User: The target is the Na+-translocating membrane potential-generating system MpsC domain-containing protein from Thermincola.

Target sequence: MSSDVIKYYGHTLLANTKKFFKELFAKGPDQLNIKIYEDIIVMQFSGILRKVELELWEWQHTDTITAYRTSLFELKKKGFIAMVEETVGREIVHLTFHLDIPDNSAVCLVILNKPL

Starting binder sequence: NLRKRFADFSLEELKELIREFLEEAGLDPADFERFLASSGSSGSSLRATVRIFFIYLDSIAKESGLSDEKLNRKIFNVRQKLIKRVLN

The two are predicted to dock like this:
């Protein structure tokens, strides 16, 4: 059951999520891993920063990068929610997007209204 | 090969893991325990407990805002530990 769910939803959700983040930040993640466990979707991103952001981090402007990316995601959050809901055929009841600039990584946690 | 799957955890085992992850990160488990208790019966299952824990972590991250990088890293690390150990 869960293996079939991962195969069915995982490929499409991965492709759509990479596309969304490439459009939002002008660069998709170097890697995206999606885990689906009943009503919980975990998206683990690595290699998310652009070259200019890596330079800003080296110059200790981490707060600037965090504020900028957080604001952009919040601006487009409803579009992300709609894309995920359309892809999996469920409603999202909770969404977290969490950046870790020093690790060049992020996590997105999605909780659905019912299992896939 | 004896990795415990999410469905195989007892509620008590999950709560103990959450306590351990919070303590290792220097966060007070009592704060989460109060948050969980205030959620009533919704904290009576594995799924509900994991969901409430993720909501709790999000709430303390939002309260700290962007200015508390140390707390932000702690919360990120706790999330990663739970994902790795429980939602594998």

Advisor: Every structure and every effect on binding here is a computer prediction, not a measurement.

User: The first design makes the binder substitutions R47H, I55T and D58K. On the target, Arg47 forms a salt bridge with Asp39, Ile55 touches His94, and Asp58 touches His94 and hydrogen-bonds to Thr96. What happens?

Advisor: It ranks far lower than the starting sequence, with no reliable placement on the target. Losing both polar links may be responsible, but the three changes cannot be separated.

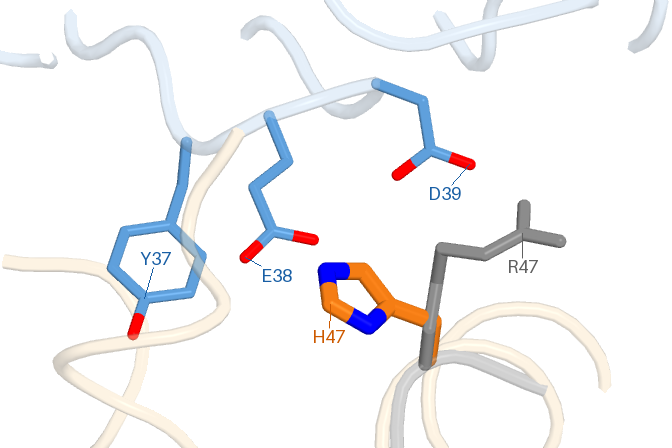
R47H overlaid on the parent's pose near target Tyr37, Glu38 and Asp39, with old side chains gray, new ones orange and target residues blue. Throughout, dashed lines are the polar contacts of just the one model drawn; only those that persist from model to model count as bonds in the text.

User: What about K4S and F54M? Lys4 has no lasting target contact, and Phe54 rests against target Leu109.

Advisor: The pair is predicted to boost binding greatly, and this becomes the parent sequence. Ser4 stays clear, while Met54 reaches target Ile40, Leu109 and Ile111. Flexible methionine may fit this nonpolar strand surface better than a rigid ring, though it is not tested alone.

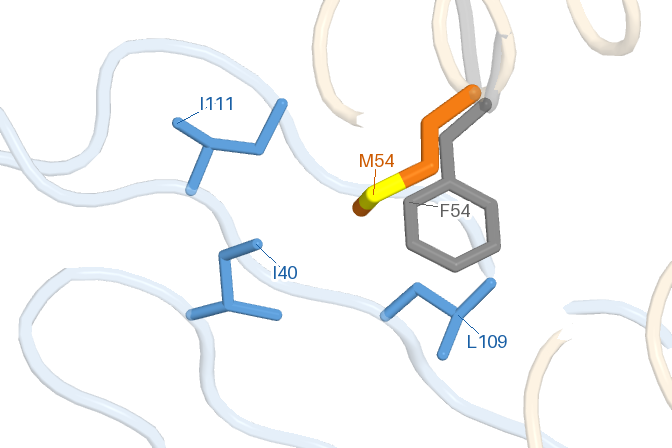
F54M beside target Ile40, Leu109 and Ile111.

User: Next come M54F, I75S and F76H. Met54 covers that patch, Ile75 touches target His98, and Phe76 spans target His98, Asp100 and Ser105 through Val107.

Advisor: This design ranks far lower and has no trustworthy pose. Reversing the methionine change while making two nonpolar contacts polar plausibly costs too much packing.

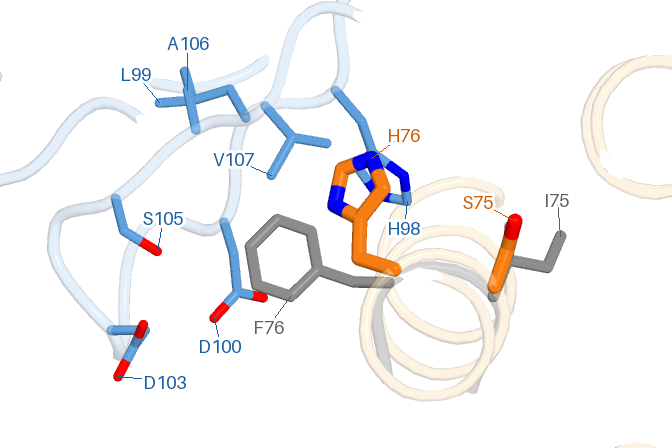
F76H and I75S on the parent's pose, near target His98, Asp100 and Val107.

User: And L2N with R47V? Leu2 grazes target Tyr37, and Arg47 forms salt bridges with target Glu38 and Asp39.

Advisor: Predicted binding diminishes. Asn2 makes no stable contact, and Val47 touches target Glu38 and Ile40. The binder shifts, and its Arg73 loses a salt bridge to target Asp100. The cost may lie in this rearrangement rather than in valine itself.

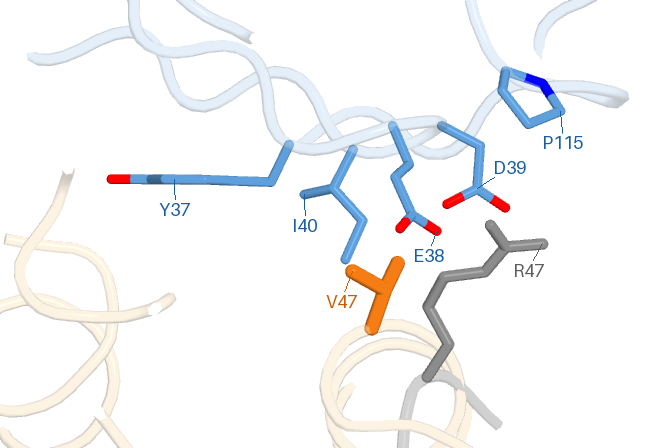
R47V near target Glu38, Asp39 and Ile40.

User: How do I55N, Q80H and I83H fare? On the target, Ile55 touches His94, Gln80 brushes Gln44 and Val107, and Ile83 sits against Val42, Gln44, Val107 and Leu109.

Advisor: They rank far lower, leaving the binder's position uncertain. Polar replacements for two isoleucines probably suit this largely nonpolar face poorly.

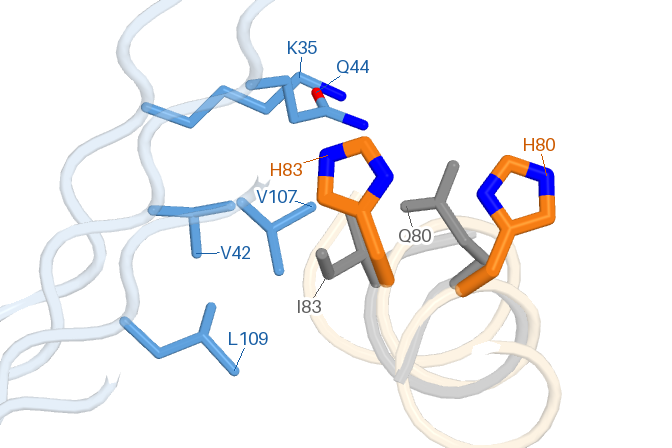
I83H and Q80H on the parent's pose, near target Val42, Gln44, Val107 and Leu109.

User: Consider F6L and R79E. Phe6 touches target Ile40, while Arg79 hydrogen-bonds to target His98 and lies against Leu109.

Advisor: These are predicted to diminish binding. Leu6 loses contact with the target. Glu79 keeps the His98 bond, but binder Asp58 trades its bond to target Thr96 for one to His98. Either the lost ring or the charge reversal could matter.

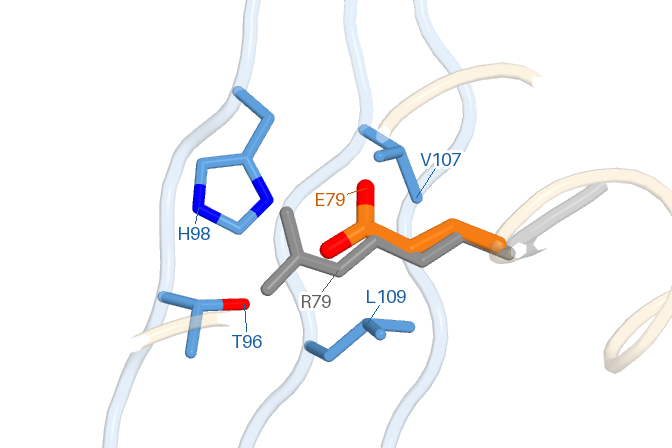
R79E among target Thr96, His98, Val107 and Leu109.

User: What of R47K, R73K and I83Y? Arg47 pairs with target Glu38 and Asp39, Arg73 pairs with target Asp100, and Ile83 occupies the patch around target Val42.

Advisor: The design ranks far lower, without a dependable pose. Both lysines preserve charge, so crowding by the bulky tyrosine is one possible, unconfirmed cause.

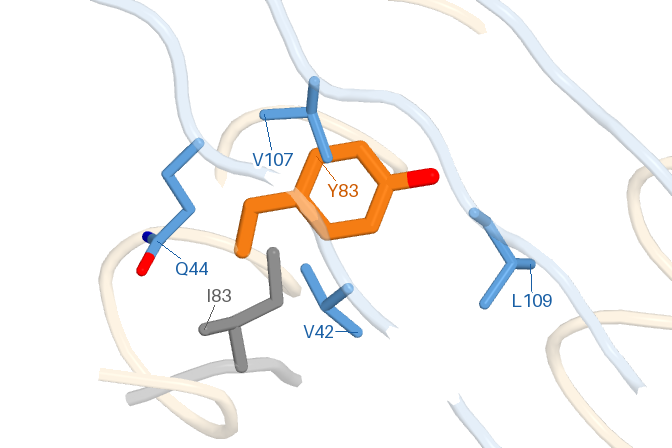
I83Y near target Val42, Gln44, Val107 and Leu109.

User: Now R47L, I55F and L87F. Arg47 has its two salt bridges, and Ile55 touches target His94. Leu87 contacts target Tyr37, Ile40 and Val42, with a backbone hydrogen bond to Tyr37.

Advisor: This one ranks higher and becomes the parent sequence. Leu47 lies against target Glu38 and Ile40, Phe55 adds target Ile111, and Phe87 keeps leucine's contacts. Broader nonpolar coverage seems to outweigh the lost salt bridges, with the credit belonging to the group.

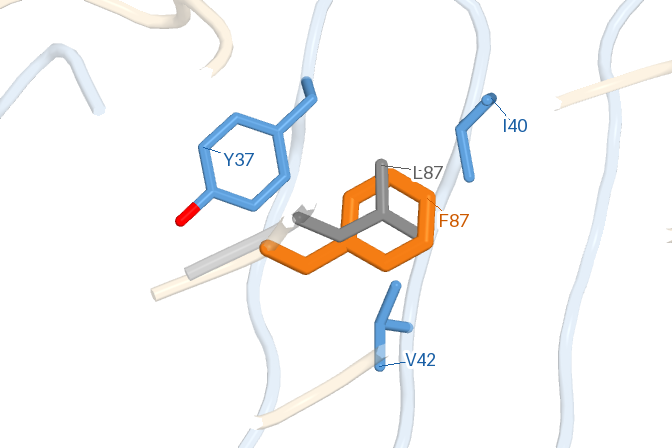
L87F against target Tyr37, Ile40 and Val42.

User: What do R51V and N88A do? Arg51 forms a salt bridge with target Asp39 and leans on Ile111, while Asn88 just reaches target Lys35.

Advisor: They are predicted to diminish binding sharply, and no convincing complex emerges. Valine lacks arginine's reach and charge, so losing the remaining salt bridge to Asp39 is the likelier cause.

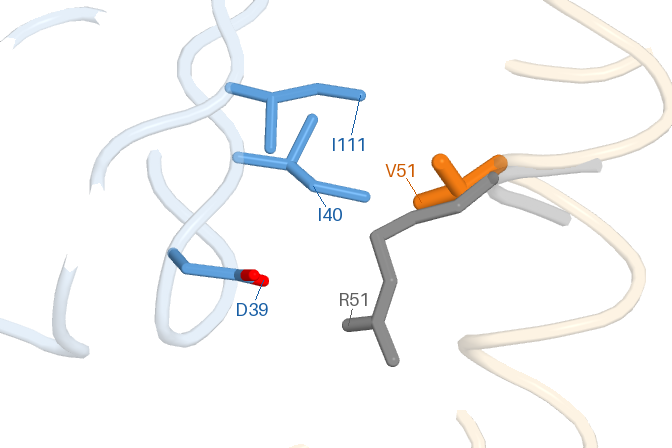
R51V on the parent's pose, near target Asp39, Ile40 and Ile111.

User: And S41G with D58E? Ser41, in a loop, has no regular target contact. Asp58 hydrogen-bonds to target His94 and Thr96.

Advisor: Far lower is where this ranks, with the pose unresolved. Glutamate's extra carbon may misplace the acid group, although glycine could also loosen the loop.

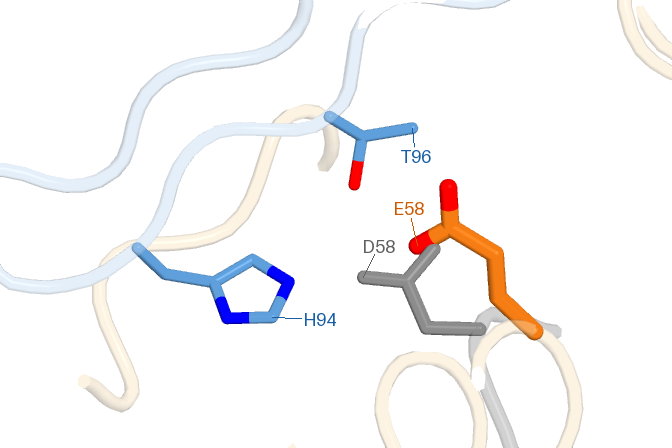
D58E on the parent's pose, beside target His94 and Thr96.

User: Next are M54F, F76L and F87W. On the target, Met54 touches Ile111, Phe76 spans His98 to Val107, and Phe87 contacts Tyr37, Ile40 and Val42.

Advisor: The design ranks lower. The binder shifts, with Phe54 meeting target His94 and Leu109, and Leu76 keeping only His98. Trp87 hydrogen-bonds to target Tyr37 and Gln44, but binder Asp58 loses target Thr96. The larger rings may force a less favorable fit.

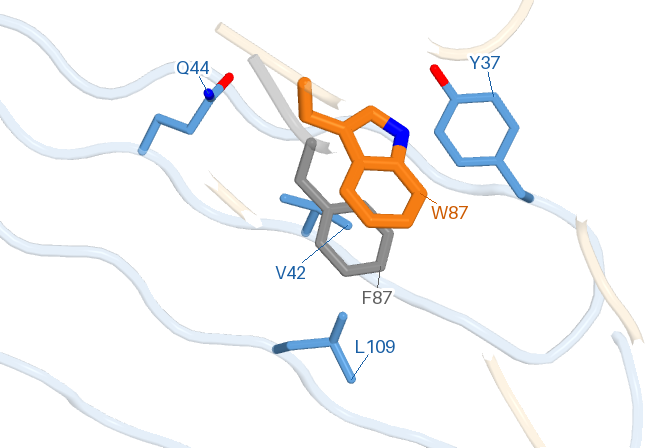
F87W near target Tyr37, Val42, Gln44 and Leu109, with the old binder overlaid on the new pose.

User: How about F55S, R79N and F87R? Phe55 touches target His94 and Ile111, Arg79 contacts target His98, Val107 and Leu109, and Phe87 sits by target Tyr37.

Advisor: Predicted binding diminishes steeply, and the binder finds no credible position. Replacing two aromatic rings with polar groups probably strips away much of the nonpolar contact.

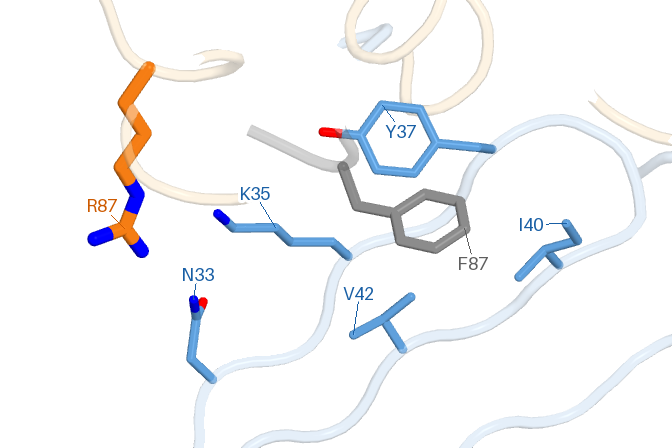
F87R on the parent's pose, near target Tyr37, Ile40 and Val42.

User: Then L2N, L47V and F76A? Leu2 grazes target Met1, Leu47 touches target Glu38 and Ile40, and Phe76 still spans target His98 to Val107.

Advisor: Together they are predicted to boost binding, giving a new parent sequence. Val47 keeps both contacts, while Asn2 and Ala76 have no steady ones. The binder shifts so that Val50, Met54 and Phe55 gain target Ile40, His94 and Val93, respectively, though Asp58 loses Thr96. Removing the ring may let it settle differently. Asn2 and Val47 ranked lower in an earlier background, so context appears to matter.

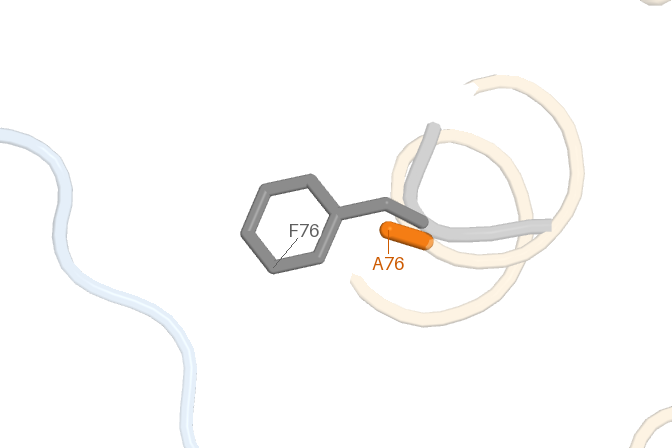
F76A with the old binder overlaid on the new pose, and no target residue near enough to draw.

User: What about N1S and R79E? Asn1 has no consistent target contact, and Arg79 now rests on target Thr96.

Advisor: This design ranks far lower and lacks a reliable pose. Suspicion falls on the charge reversal, since only position 79 is at the interface.

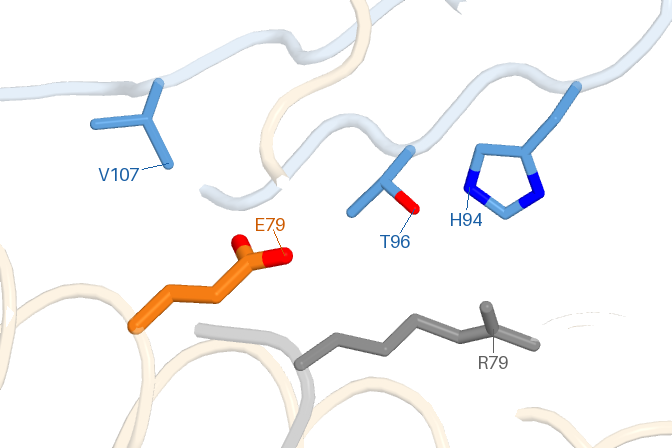
R79E on the parent's pose, near target His94, Thr96 and Val107.

User: And R79E with E12D and V78A? Arg79 touches target Thr96, while Glu12 and Val78 stay off the target.

Advisor: It ranks lower. Glu79 hydrogen-bonds to target Thr96 and His98, binder Ile83 loses Thr96, and Asp12 and Ala78 remain clear. Every design with Glu79 falls behind its parent, suggesting a preference for arginine, but the contacts do not explain why the size of the drop varies.

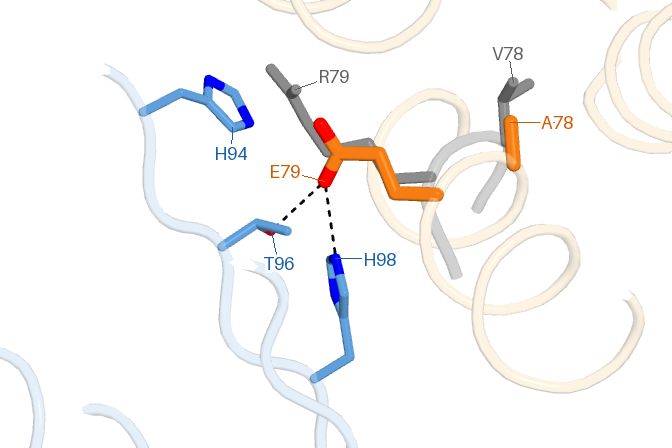
R79E and V78A near target His94, Thr96 and His98.

User: Take R51K, M54R and N88H. On the target, Arg51 contacts Asp39 and Ile111, Met54 touches His94, Leu109 and Ile111, and Asn88 has a backbone hydrogen bond to Lys35.

Advisor: They are predicted to diminish binding heavily, with no well-defined complex. Arg54 would put a charge against nonpolar side chains, a plausible cause alongside the shorter Lys51.

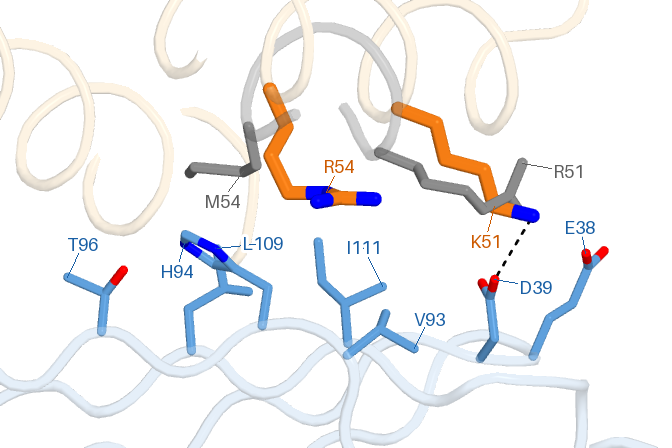
M54R and R51K near target Asp39, His94, Leu109 and Ile111.

User: Which design is best overall, and what does this target want?

Advisor: The best carries L2N, K4S, R47V, F54M, I55F, F76A and L87F. It ranks far higher than the start, with a confidently predicted interface.

Final binder sequence: NNRSRFADFSLEELKELIREFLEEAGLDPADFERFLASSGSSGSSLVATVRIFMFYLDSIAKESGLSDEKLNRKIANVRQKLIKRVFN

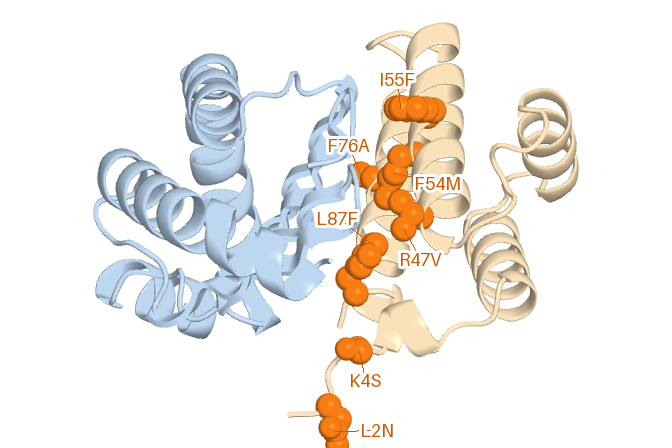
The final complex, with the target pale blue, the binder pale orange and side chains that differ from the start as orange spheres.

The predictions favor nonpolar coverage of the target's strands. Flexible Met54 lies over target His94, Leu109 and Ile111, and aromatic Phe55 over Val93 and Ile111. Aliphatic Ile83 meets target Thr96, Val107 and Leu109, while Phe87 covers Tyr37, Val42 and Leu109. Binder position 47 can be nonpolar beside target Ile40, and position 76 can be small.

Around this core, they favor keeping Arg51 paired with target Asp39, the short acid Asp58 bonded to target His94, and Arg79 against target Thr96. Binder Lys84 also pairs with target Asp100, though it is never varied.

They disfavor polar or charged replacements at binder positions 54, 55, 83 and 87, phenylalanine at 54 and glutamate at 79. Even conservative swaps at 51 and 58 appear risky. Because substitutions always come in groups, each preference is an inference.